# A minibinder on the helix and strands of a Bacillota glycosyl transferase

The binder covered a largely hydrophobic surface of a Bacillota glycosyl transferase, where a helix and its following loop lie beside several strands. Nothing was measured: all structures and outcomes here were computed predictions.

Target sequence: MKHRIIAEKMITNTVPNDYKFFMFNGKMDSVMVCTNRASGHPTFRFYDKEWNRLLYQKPELEPESNVERPENYEKMIRIAEQLSENLVHMRVDLYNIDGQIYFGELTFFDQGGFDTDITLETDLKWGELMDLEKIK

Starting binder, 72 residues: MSERQRRALELFRRWKRLAREMPDPAGAVAKMVRFLLQAGFSPDEAREILREAFEGDDELLEEAERALEEAQ

A model of the two together, with the target as the first chain:
Amino acid sequence: MKHRIIAEKMITNTVPNDYKFFMFNGKMDSVMVCTNRASGHPTFRFYDKEWNRLLYQKPELEPESNVERPENYEKMIRIAEQLSENLVHMRVDLYNIDGQIYFGELTFFDQGGFDTDITLETDLKWGELMDLEKIK
Amino acid sequence: MSERQRRALELFRRWKRLAREMPDPAGAVAKMVRFLLQAGFSPDEAREILREAFEGDDELLEEAERALEEAQ
């Protein structure tokens, strides 16, 4: 059921939301929610641990609408925290289908891999978080 | 075992434990193999890490070894 449901949704051009947790030293900074992925023009929104909207993108790119907080959000956070423990940085990708959590990819942050759509302020914040921990 | 390999082993023991609590453990194994190769481990290094991380879990170890072969 679980594995085939994800594959079938990809085939029908209907994909579940992708939740990308930006983790620094095992602590969550933010989650980026990727919607409308099947269209080739995904829409991104950032939220904090309490599901408050974060304006990390350039203003012209920020959607006016919000995405509903996923069921079992706190469990997703705990998974991301446990997996990224003792790591300077990691992006933990998860899917959530009706409260059932699936792994996406794990990715080390790429120094130049962030989309140009992120504000300069956010990019500098993330760089400082990574540099401070590497020095330690 | 190198320090780099030991860190990967620690990560994979956590990842495997978490994957067993989720609906699709086998799907997670394929991603674990991809992660090791992306991180620059050789296939032999990856196999060693996987065998230690999956000790006692023959079903997922078999999946991991199959995924590693397919990635080569």

Each design was made from the best so far, called the parent, and compared with it. Edited positions always belong to the binder, and edits were carried forward only where a design became the parent.

## Helix 1 and helix 2

The first design carried E10I/L18K/D24G. E10 had no steady contact, L18 lay against target I79, Q82, L83 and F103, and D24 touched target H3 and Y102. The predicted result was a large loss in affinity. No reliable placement emerged, plausibly because lysine brought charge into a greasy patch, though the edits were not separated.

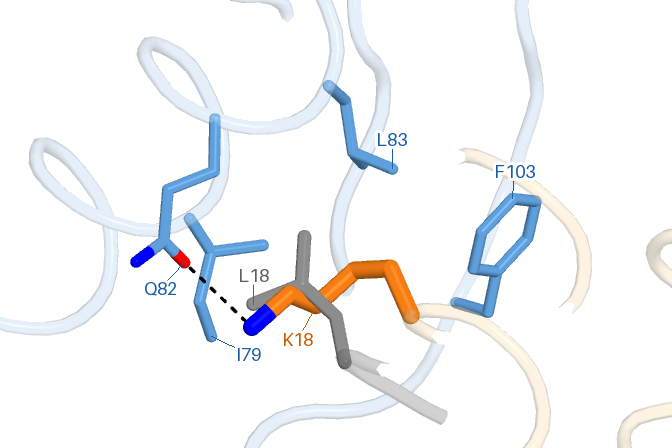
L18K, with the old side chain gray, the new one orange, and target I79, Q82, L83 and F103 blue. Only one of the repeated predictions is pictured each time, with dashes for its possible hydrogen bonds; some don't hold up in repeat predictions, and the text doesn't count them.

L18F/K31R changed the same leucine and a lysine resting on target F103 and G104. This variant was expected to be less able to bind. R31 hydrogen-bonded to the target G104 backbone, but F18 missed target L83 and binder M22 left target I79. The ring may have crowded its neighbor.

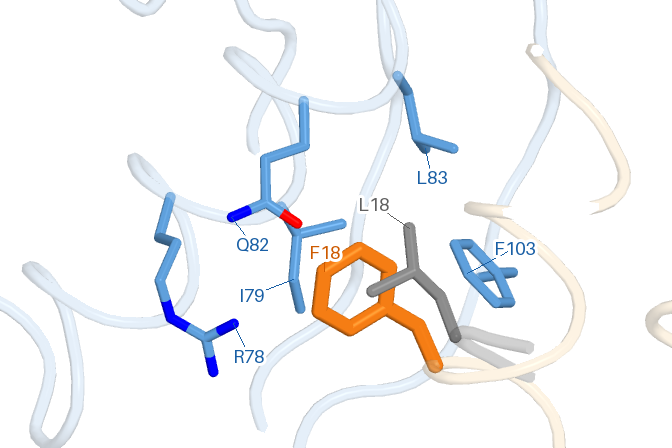
L18F beside target R78, I79, Q82, L83 and F103.

K31I/R34Y/F35R replaced that lysine, the R34 salt bridge to target E105, and the F35 ring lying on target L106 and F108. The binder ended up binding far worse in the prediction. It could not be placed with confidence; putting a charge against hydrophobic residues was one possible cause.

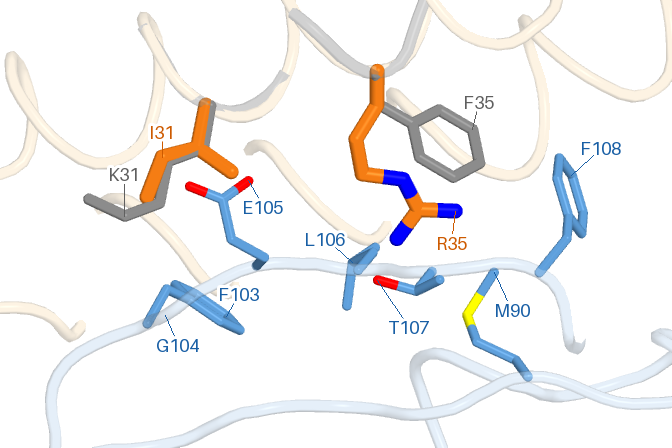
F35R and K31I, overlaid on the parent's pose, with target M90, F103, G104, E105, L106, T107 and F108.

L18A shortened the leucine that reached target I79, Q82, L83 and F103. This design underperformed the parent in modelled binding. Alanine only grazed target Q82 and L83, and binder R14 lost its hydrogen bonds to their backbones. In this pose, leucine apparently filled useful space.

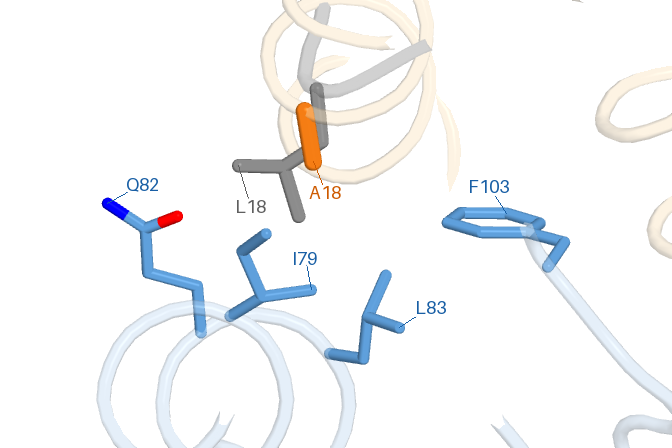
L18A with target I79, Q82, L83 and F103.

## The binder loop and its flanks

M22A trimmed a loop side chain nestled among target I79, I101, Y102 and F103. By the model's reckoning, this was a far weaker binder. It had no dependable pose, suggesting that methionine anchored the loop between the target's helix and strand.

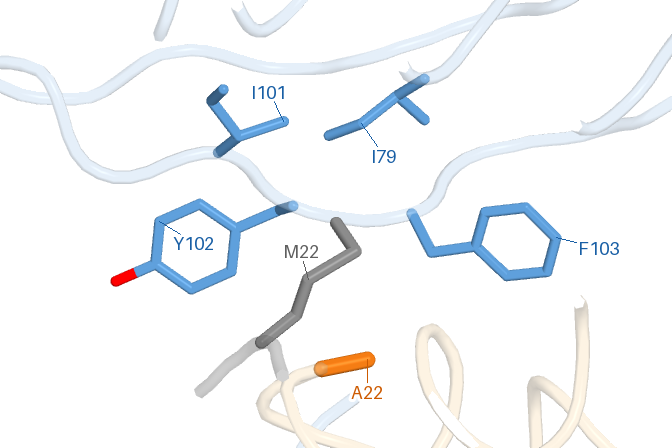
M22A with target I79, I101, Y102 and F103.

Next came R7H/W15H/P23I. R7 had brushed target N86, W15 had covered target L83, F103 and L106, and P23 had met target K2, Q100 and Y102. Together, the edits were predicted to strongly disfavor binding. No convincing complex formed, perhaps because histidine offered less hydrophobic surface than tryptophan, although any of the edits could have contributed.

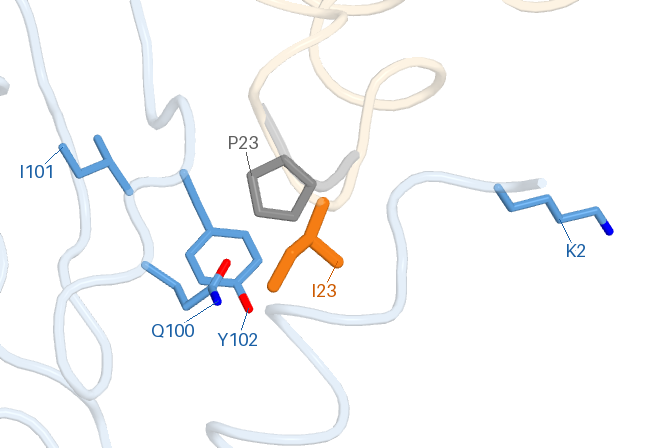
P23I with target K2, Q100, I101 and Y102.

A28L enlarged a helix 2 residue sitting on target F103. The computed verdict was a probable loss in affinity. Leucine found no new partner, while binder W15 traded target F103 for M90. The extra bulk may have disturbed nearby packing.

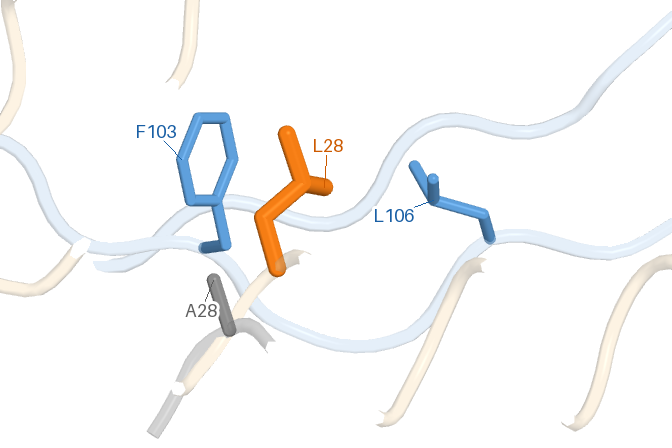
A28L with target F103 and L106.

L11M/P23A/D24N altered a leucine on target L83 and M90, the proline by target K2, Q100 and Y102, and the aspartate by target H3 and Y102. The variant was predicted to be better able to bind, and became the parent. The pose shifted: A23 made a backbone-to-backbone hydrogen bond with target I101, N24 bonded to the target F103 backbone, and binder R14 gained a salt bridge to target E85. M11 only brushed target L87. Unlike proline, alanine has a backbone NH, which may have helped the loop pair with the strand, but no edit was isolated.

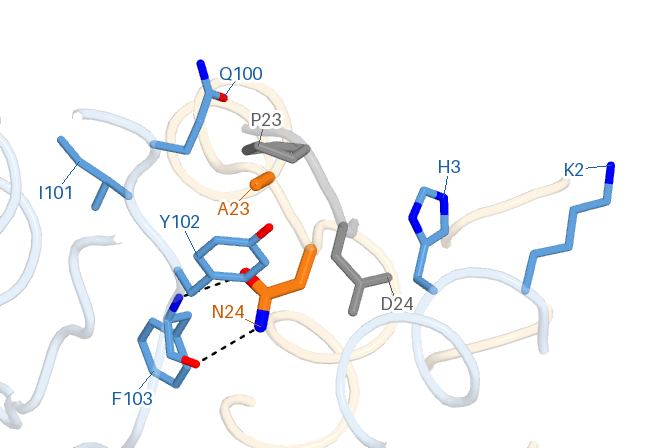
D24N and P23A with target K2, H3, Q100, I101, Y102 and F103.

L18A/E70A revisited L18, which now touched only target Q82 and L83, and changed a helix 4 glutamate with no steady contact. The binder ended up with better predicted binding, and both edits passed into the parent. In another shifted pose, A18 sat against target Q82 and L83, and the binder E21 backbone hydrogen-bonded to target K75. Leucine had already left target I79 and F103, which may explain why shortening it was now acceptable. The share due to E70A was unknown.

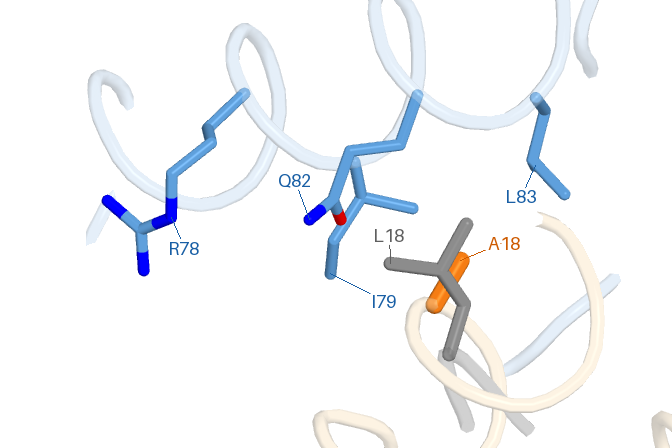
L18A with target R78, I79, Q82 and L83.

M22F/A23G replaced the methionine on target I79 and F103 and the alanine against target I101 and Y102. This design fell far short of the parent in computed binding. F22 added target I101, and G23 kept the backbone bond but lost target Y102. Binder W15 lost target L106 and its hydrogen bond to target L83. A rigid ring beside a flexible glycine may have seated the binder less well.

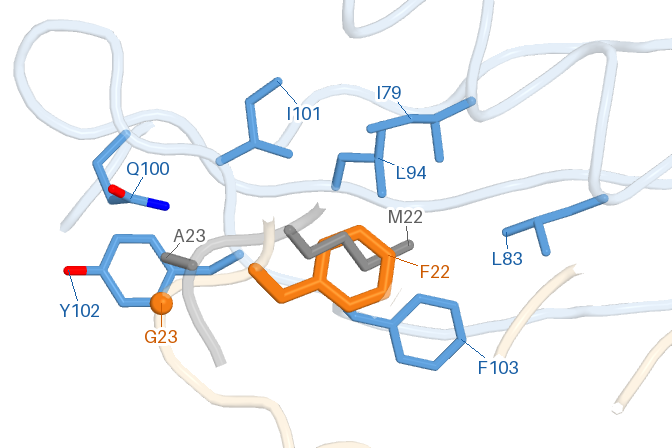
M22F and A23G with target I79, L83, L94, Q100, I101, Y102 and F103.

## Along target residues 101 to 108

F35Y added a hydroxyl to the ring on target L106 and F108. The model judged this a stronger binder, and it became the parent. Y35 kept both contacts, reached target F103 and hydrogen-bonded to the target L106 backbone, while binder W15 gained target F108. Tyrosine probably suited the site by adding a polar bond without giving up aromatic packing.

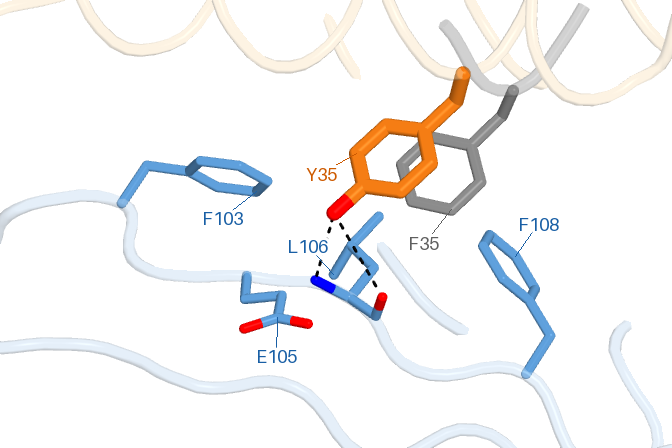
F35Y with target F103, E105, L106 and F108.

M22Q/A71L changed the methionine on target I79 and F103 and a helix 4 alanine without a steady partner. As a pair, the edits appeared to weigh heavily against modelled binding. The binder found no trustworthy pose. Glutamine is about as long as methionine, so its polarity was the likelier problem, though A71L could not be excluded.

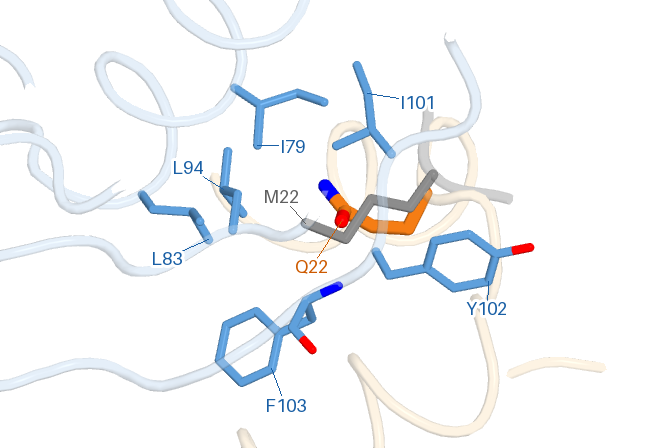
M22Q, overlaid on the parent's pose, with target I79, L83, L94, I101, Y102 and F103.

M22I/M32R/Y35T replaced three residues that touched target F103, including the tyrosine bonded to target L106. The prediction pointed to a large drop in affinity. The binder moved, bringing R32 and T35 against target L87, and neither T35 nor binder W15 reached target L106. I22 still met target I79 and F103, so lost hydrophobic cover from helix 2 may have mattered more.

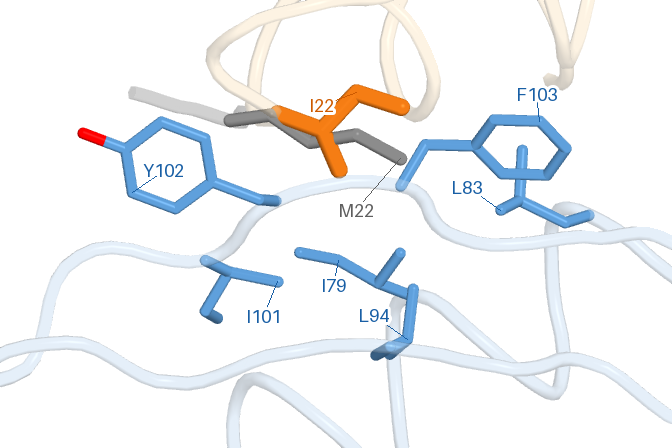
M22I with target I79, L83, L94, I101, Y102 and F103.

A23R lengthened the alanine that paired with target I101 and touched target Y102. It was expected to leave the binder much less able to bind. Arginine kept both interactions, so its own contacts did not explain the result. Binder K31 lost its hydrogen bond to target F103 and binder M32 lost its packing there, suggesting an indirect effect.

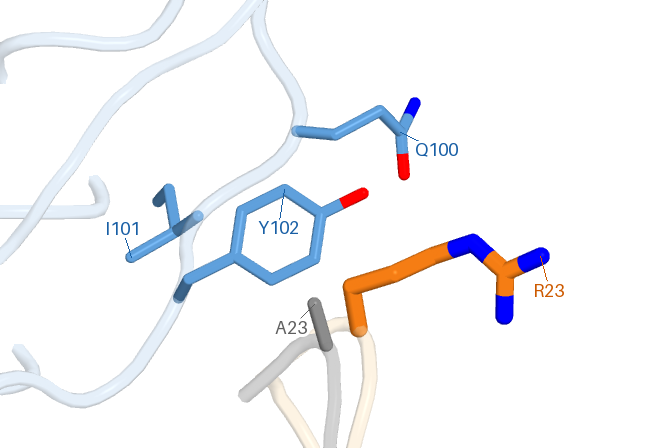
A23R with target Q100, I101 and Y102.

## Around target L83 and L106

A28F/K31F put rings at two positions that touched target F103, where K31 also bonded to the backbone. Predicted binding ended up worse. Both rings reached target F103 and L106, and F28 also met target L83, but the pose shifted. Binder M32 and Y35 left target F103, and Y35 lost its hydrogen bond. The rings seemed to displace existing contacts.

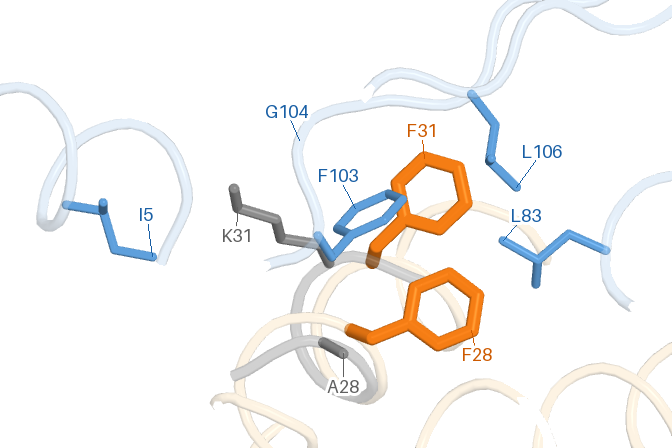
K31F and A28F with target I5, L83, F103, G104 and L106.

W15R/R17K replaced a tryptophan that lay on target L83, L106 and F108 and bonded to the L83 backbone, plus an arginine that grazed target Q82. By the model's estimate, this binder was far weaker than the parent. Its placement was uncertain. Since R17K was conservative, exchanging the large ring for a charge was the likelier cause.

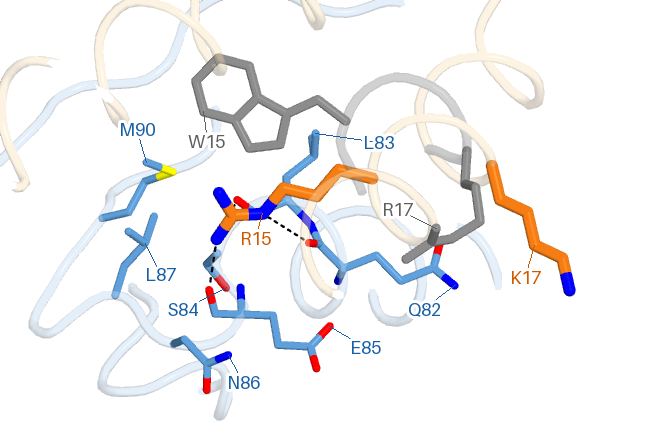
W15R and R17K with target Q82, L83, S84, E85, N86, L87 and M90.

## The whole interface

The best design carried L11M/L18A/P23A/D24N/F35Y/E70A. It had a confidently modelled interface and was predicted to bind far better than the start.

Final sequence: MSERQRRALEMFRRWKRAAREMANPAGAVAKMVRYLLQAGFSPDEAREILREAFEGDDELLEEAERALEAAQ

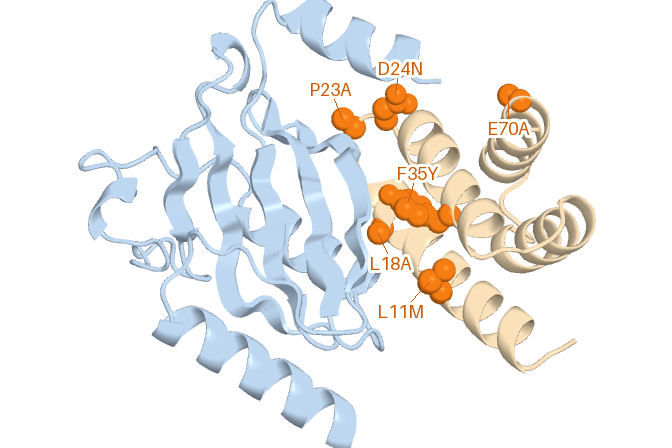
The final complex, with the target pale blue, the binder pale orange and side chains that differ from the start as orange spheres.

The predictions favored hydrophobic cover over target I79, L83, F103, L106 and F108, supplied by binder W15, M22, M32 and Y35. Hydrogen bonds to the target backbone came from binder R14, W15, A23, K31 and Y35, and binder E21 formed a salt bridge with target R78. Single edits gave the clearest preferences: a long, nonpolar methionine at 22, small alanines at 23 and 28, and a hydroxyl-bearing ring at 35. The preferred size at 18 seemed to depend on the pose. The predictions argued against added bulk at 23 and 28 and, on the weaker evidence of combined edits, against charge at 15, 18, 32 or 35 and a polar side chain at 22.